The target was a phosphopantetheine-binding protein from Streptomyces sp. MUSC 14, possibly a single domain of it: MNWDKRFEELLREYLPFLGADVPLEDDTDLRVSGLDSLGAVELLGSLEGAYGIHFVDDVLTLDTFATPAALWQTMTRLQQKKAA

The starting design was a 94-residue minibinder: SAARRRFNRYYELVKQGELDLDRVVNFLKKLKEEWGESEEEFAIMVIAFALAYLMKRGKSYEEIVKSIHEIFKNQLGLDISEEEIKEIIKEALQ

Here is the predicted structure of the unmutated complex.
Amino acid sequence: MNWDKRFEELLREYLPFLGADVPLEDDTDLRVSGLDSLGAVELLGSLEGAYGIHFVDDVLTLDTFATPAALWQTMTRLQQKKAA
Amino acid sequence: SAARRRFNRYYELVKQGELDLDRVVNFLKKLKEEWGESEEEFAIMVIAFALAYLMKRGKSYEEIVKSIHEIFKNQLGLDISEEEIKEIIKEALQ
Repeated sequence: MNWDKRFEELLREYLPFLGADVPLEDDTDLRVSGLDSLGAVELLGSLEGAYGIHFVDDVLTLDTFATPAALWQTMTRLQQKKAA
Repeated sequence: SAARRRFNRYYELVKQGELDLDRVVNFLKKLKEEWGESEEEFAIMVIAFALAYLMKRGKSYEEIVKSIHEIFKNQLGLDISEEEIKEIIKEALQ
């Protein structure tokens, strides 16, 4: 998955158990990497602010926040829909 | 306190963003159900967020307590006393 550097930097802020030298992979388990409920809400707000997107209820799910690939794919769809 | 810490973080998010109350409460409910958080921690998160949200919109203390009580009853299906809500608000504001 080809997410940008800003996405990776933001996401890593909420993954305290993912070592700085460990690559962020498409299937990295965000929960196992340390994402908790406080972090998930903060991450939601930070992503919406940084990318100008709005996670509607349909996509605001645990599956969306399970891995970097799932989250980035959802964000990309929201960005493309808004730009169109 | 946990309530104070959560309130401070949510207050900054609400001040900066377009997060709405209903959407975040639903998201927190999903997180509690799947990630196994305690009822107490869940109540603190919901109350801290709703307090930050409603204060930004200029709601009175009485309106905030009533709104939070209705969220728990109607949206979450949980009985929580107004007294317990007031205690958590007090901890959040110190």

The site centred on a helical stretch of the target, from S37 to G49, with nonpolar L38, A40, V41 and L44 lying near acidic E42 and E48. Target F65 and loop residues, including H54, F55, L60 and L62, extended this surface. The binder met it mainly with its first two helices and the loop between them. Every structure and binding outcome here was computed, not measured.

The first variant, D20H in the binder's loop, sharply underperformed the starting design in silico. D20 had no stable contact, and histidine only grazed target D57. The pose shifted, however: binder R23 lost its salt bridge to target E48 and its packing on H54, and binder L13 left target V41. The damage was probably indirect.

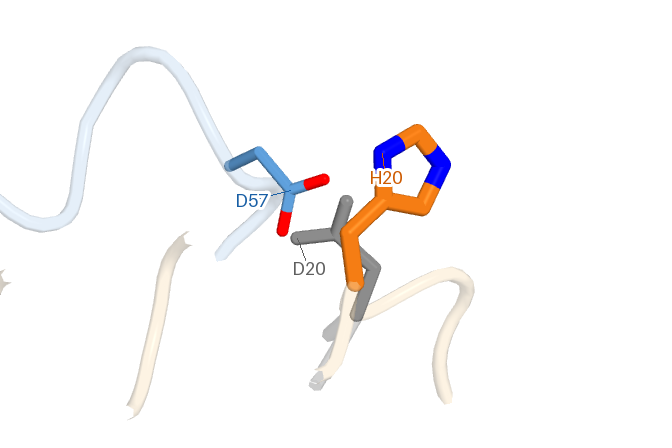
D20H near target D57, with the old binder overlaid on the new pose, the old side chain gray, the new one orange and the target blue. These views use one predicted model apiece and draw its polar contacts as dashes; the description keeps to bonds found in a majority of the models.

F27Y, in helix 2, was predicted to diminish binding. Phenylalanine had rested against target A40, L44, L60 and F65, and tyrosine kept all but F65. Its hydroxyl may have fitted poorly in this nonpolar pocket.

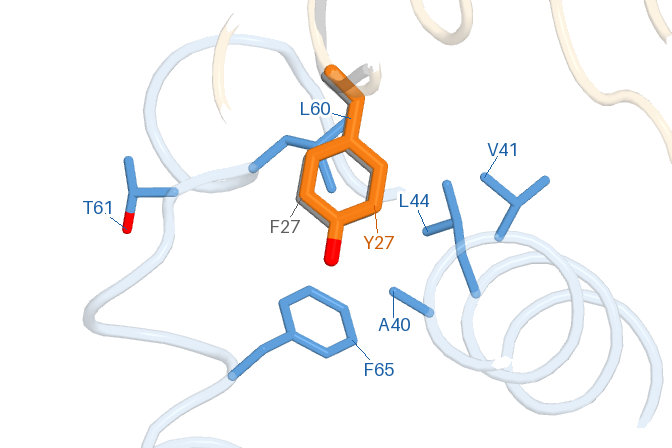
F27Y among target A40, L44, L60 and F65.

With R23K, also in helix 2, computed binding went down. Arginine had formed a salt bridge with target E48, lain against H54 and L60, and hydrogen-bonded to the F55 backbone. Lysine touched only target D57. Positive charge alone seemed insufficient without arginine's reach and broad guanidinium group.

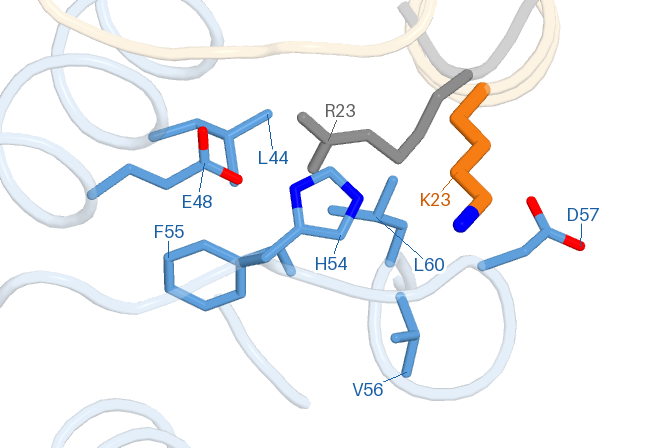
R23K with target E48, H54, F55, D57 and L60.

L31S, further along helix 2, sent computed binding steeply down. Leucine had touched target S37 and L62, whereas serine reached only S37, and binder K30 lost its hydrogen bond to the target L60 backbone. A small polar residue probably left this spot underfilled.

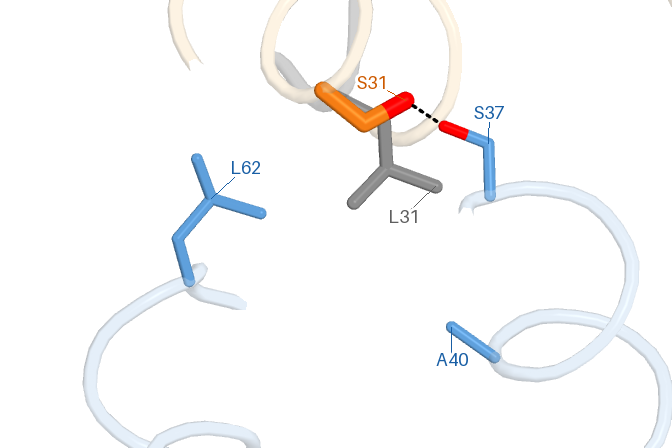
L31S beside target S37, A40 and L62.

The helix 1 variant Y10N underperformed in silico. Tyrosine had covered target L38 and V41, while asparagine touched E42 instead, and binder L13 also lost V41. New contacts from binder R6 to target D36 and L38 apparently could not replace that hydrophobic cover.

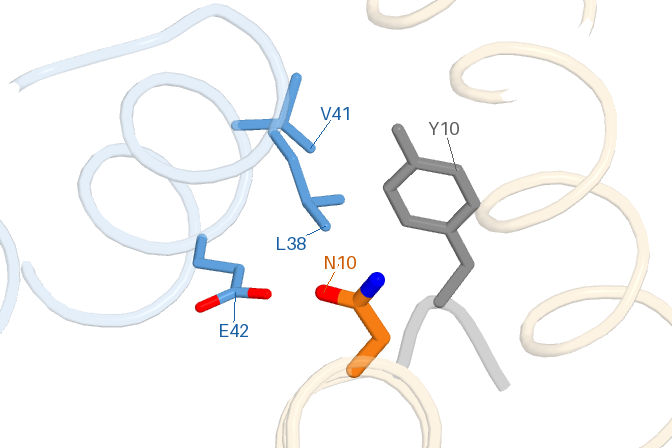
Y10N with target L38, V41 and E42.

L31M was predicted to boost binding and was carried forward in the best design so far. Leucine had met target S37 and L62; methionine met S37 and A40. The flexible chain retained nonpolar bulk, though this small exchange of contacts did not clearly explain the gain.

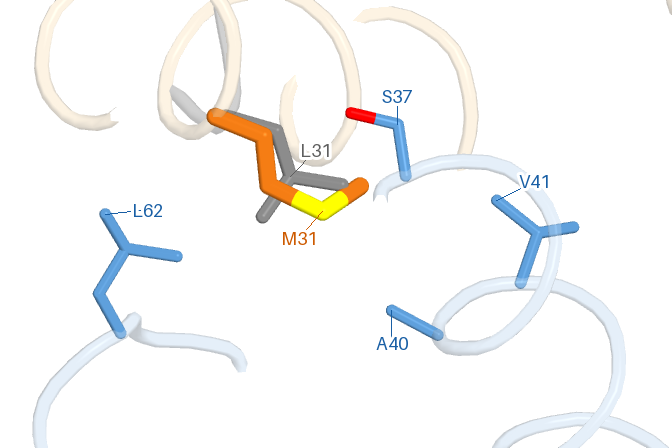
L31M near target S37, A40 and L62.

R6F, in helix 1, left computed binding about level and was not kept. Arginine had no lasting contact, and phenylalanine settled against target L38. Extra packing at this edge seemed to add little.

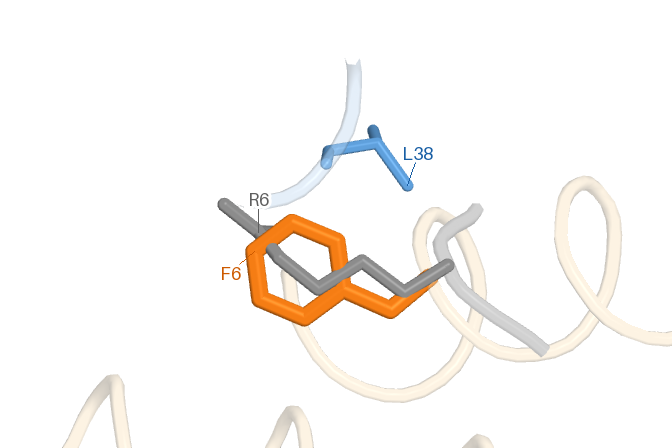
R6F next to target L38.

R23E was predicted to diminish binding greatly. Arginine's links to target E48, H54, F55 and L60 disappeared. Glutamate touched target V56 and D57 and hydrogen-bonded to the D57 backbone, but placed its negative charge near that aspartate. Repulsion probably compounded the loss, despite new contacts from binder E18 and L19.

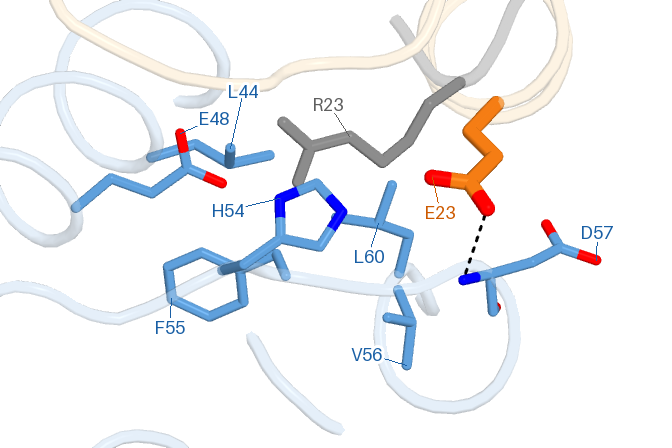
R23E with target E48, H54, F55, V56 and D57.

Computed binding fell a long way with W35Y, at the end of helix 2. Tryptophan had spanned target R31, L35, D36 and L62. Tyrosine kept R31 and D36, adding S37 and a backbone hydrogen bond with R31, but lost both leucines. The larger indole probably covered this corner better.

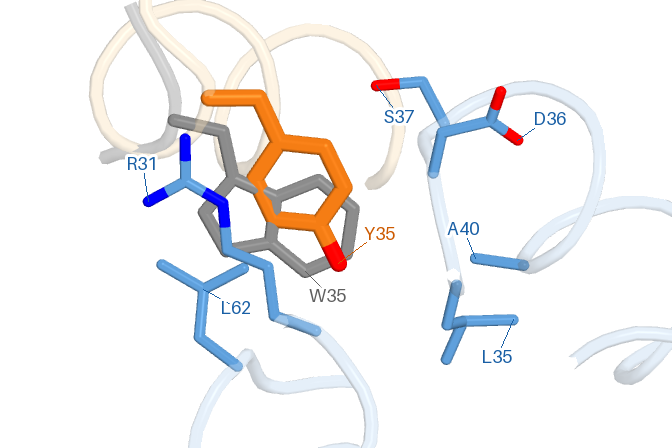
W35Y among target R31, L35, D36, S37 and L62.

L28F, in helix 2, underperformed badly in silico. Both side chains touched target V41, so the contacts did not explain the drop. The rigid ring may have crowded the interface or the binder's own core.

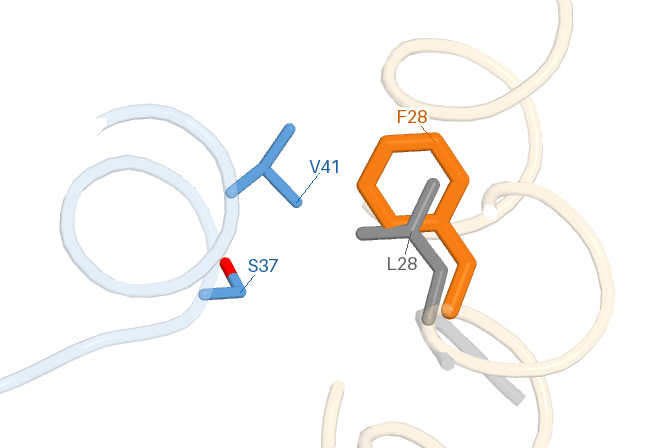
L28F beside target S37 and V41.

Computed binding also went down with E34M, late in helix 2. Glutamate and methionine each lay against target L62, leaving no visible cause. Making the side chain hydrophobic brought no new contact.

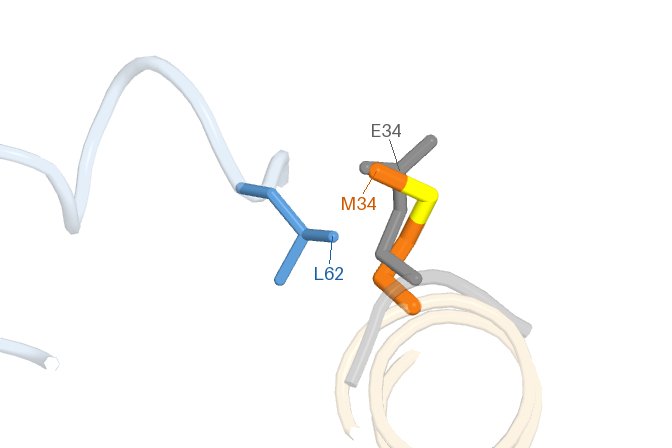
E34M against target L62.

Y10F outperformed the best design so far in silico and was retained alongside L31M. Phenylalanine covered target L38 and V41, just as tyrosine had. Given the asparagine result, the ring seemed to be the useful part, and removing the hydroxyl may have suited these nonpolar neighbours.

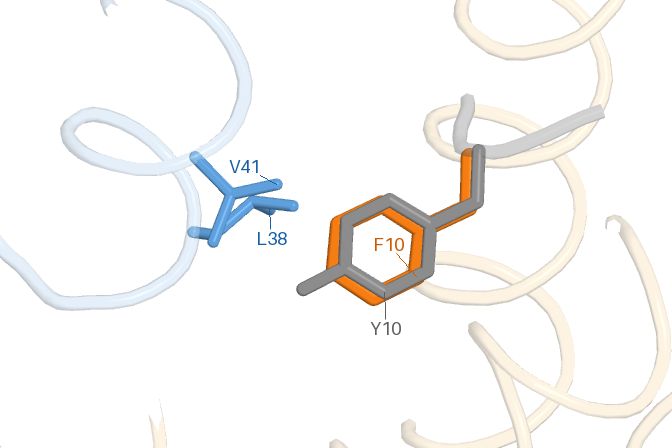
Y10F over target L38 and V41.

For E34I, the prediction was greatly diminished binding. Isoleucine preserved glutamate's contact with target L62, so again the contacts offered no explanation. Both nonpolar replacements removed a possibly useful charge, and isoleucine's β-branching may also have strained the helix.

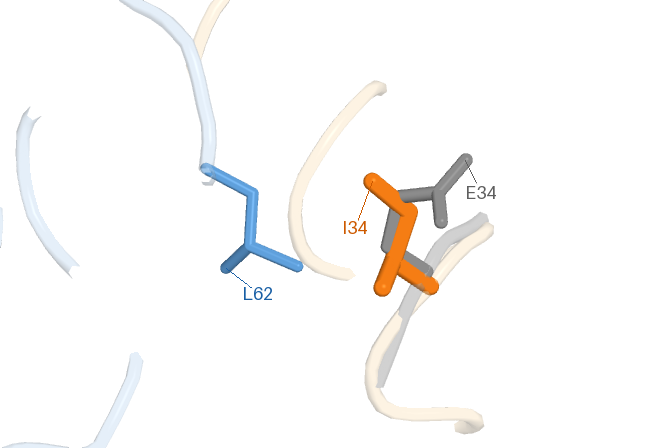
E34I against target L62.

F27I drove computed binding far down. Isoleucine retained phenylalanine's contacts with target L44 and L60 but lost A40 and F65. Binder M31, which by then also reached target L62, lost that contact. Together with F27Y, this suggested a pocket suited to a plain aromatic ring.

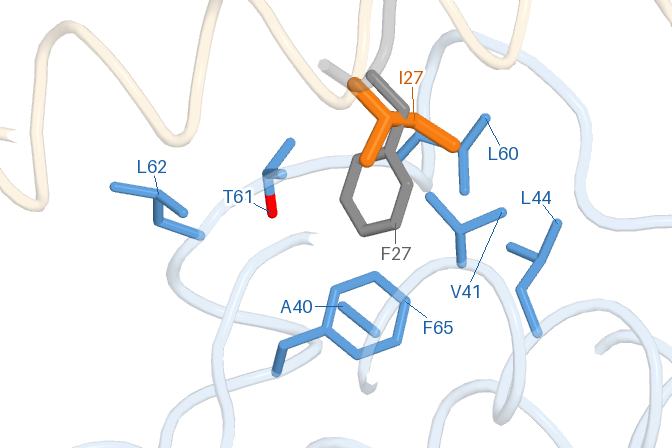
F27I among target A40, L44, L60, L62 and F65.

The reversion M31L performed about the same in silico, so methionine stayed. Leucine kept target S37 and L62 but gave up A40, while binder W35 gained target L35. With binder F10 present, methionine's earlier advantage was not evident, suggesting that nonpolar bulk mattered more than touching A40.

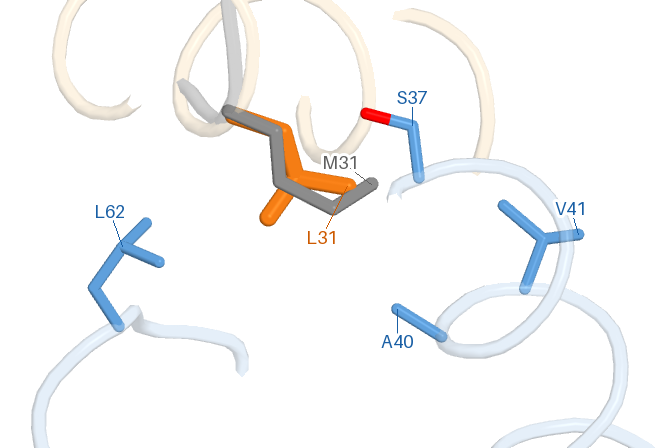
M31L near target S37, A40 and L62.

L19V, in the loop after helix 1, was predicted to diminish binding. Leucine had lain over target L44 and G45, but valine made no persistent contact, and binder F27 also lost L44. Valine was probably too short to bridge the gap.

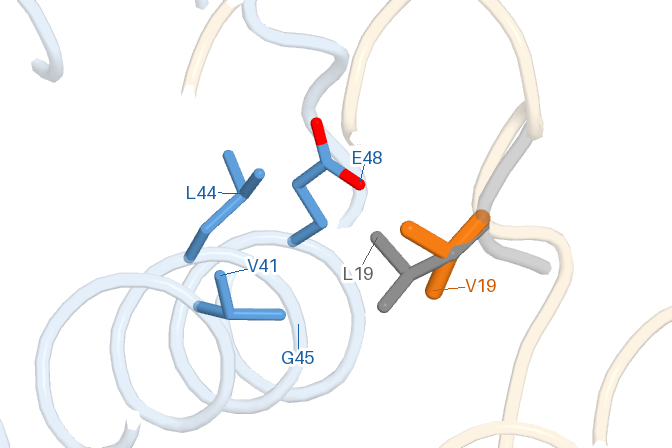
L19V near target L44 and G45.

With G17H, in the same loop, computed binding went up, and the mutation was kept. Glycine had no stable contact, whereas histidine lay against target G45 and hydrogen-bonded to its backbone. A glycine leaves the target's main chain accessible, and using that opening apparently outweighed binder F27's loss of target L44.

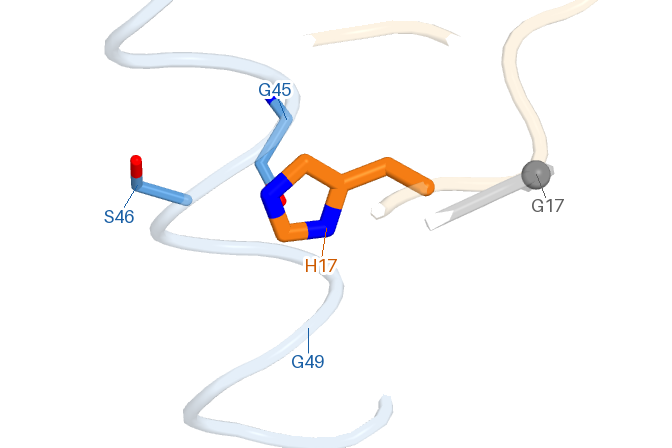
G17H beside target G45, S46 and G49.

The best design overall combined Y10F, G17H and L31M. It far outperformed the start in silico, with a confidently predicted interface, and had this sequence: SAARRRFNRFYELVKQHELDLDRVVNFLKKMKEEWGESEEEFAIMVIAFALAYLMKRGKSYEEIVKSIHEIFKNQLGLDISEEEIKEIIKEALQ

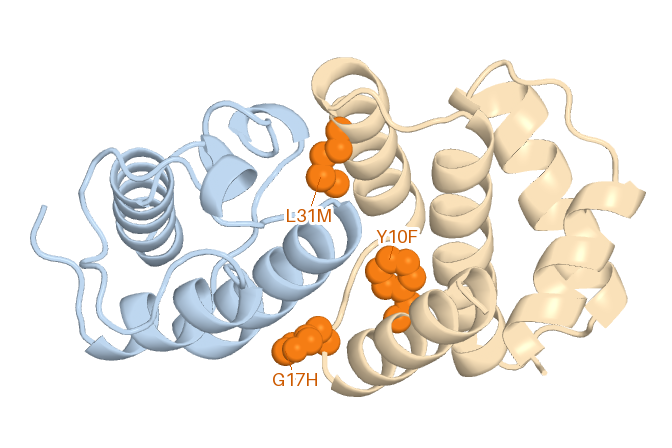
The final complex, with the target pale blue, the binder pale orange and the side chains that differ from the start as orange spheres.

The predictions favored a closely fitted hydrophobic centre on the binder: phenylalanine at 10 over target L38 and V41, phenylalanine at 27 against target A40, L60 and F65, and leucine at 28 on target V41. They also favored leucine at 19 to reach target L44, methionine or leucine at 31 near target S37 and L62, and tryptophan at 35 beside target R31, D36 and L62.

Around that centre, the preferred binder residues were arginine at 23, linking target E48 with the F55 backbone, and histidine at 17, bonding to the target G45 backbone. Aspartate at 20 and glutamate at 34 were best retained, although their direct contacts did not show why.

The predictions argued against small polar residues at binder positions 10 and 31, hydroxyls on the rings at 10 and 27, smaller side chains at 19, 27 and 35, a ring at 28, nonpolar replacements at 34, and lysine or especially a negative charge at 23.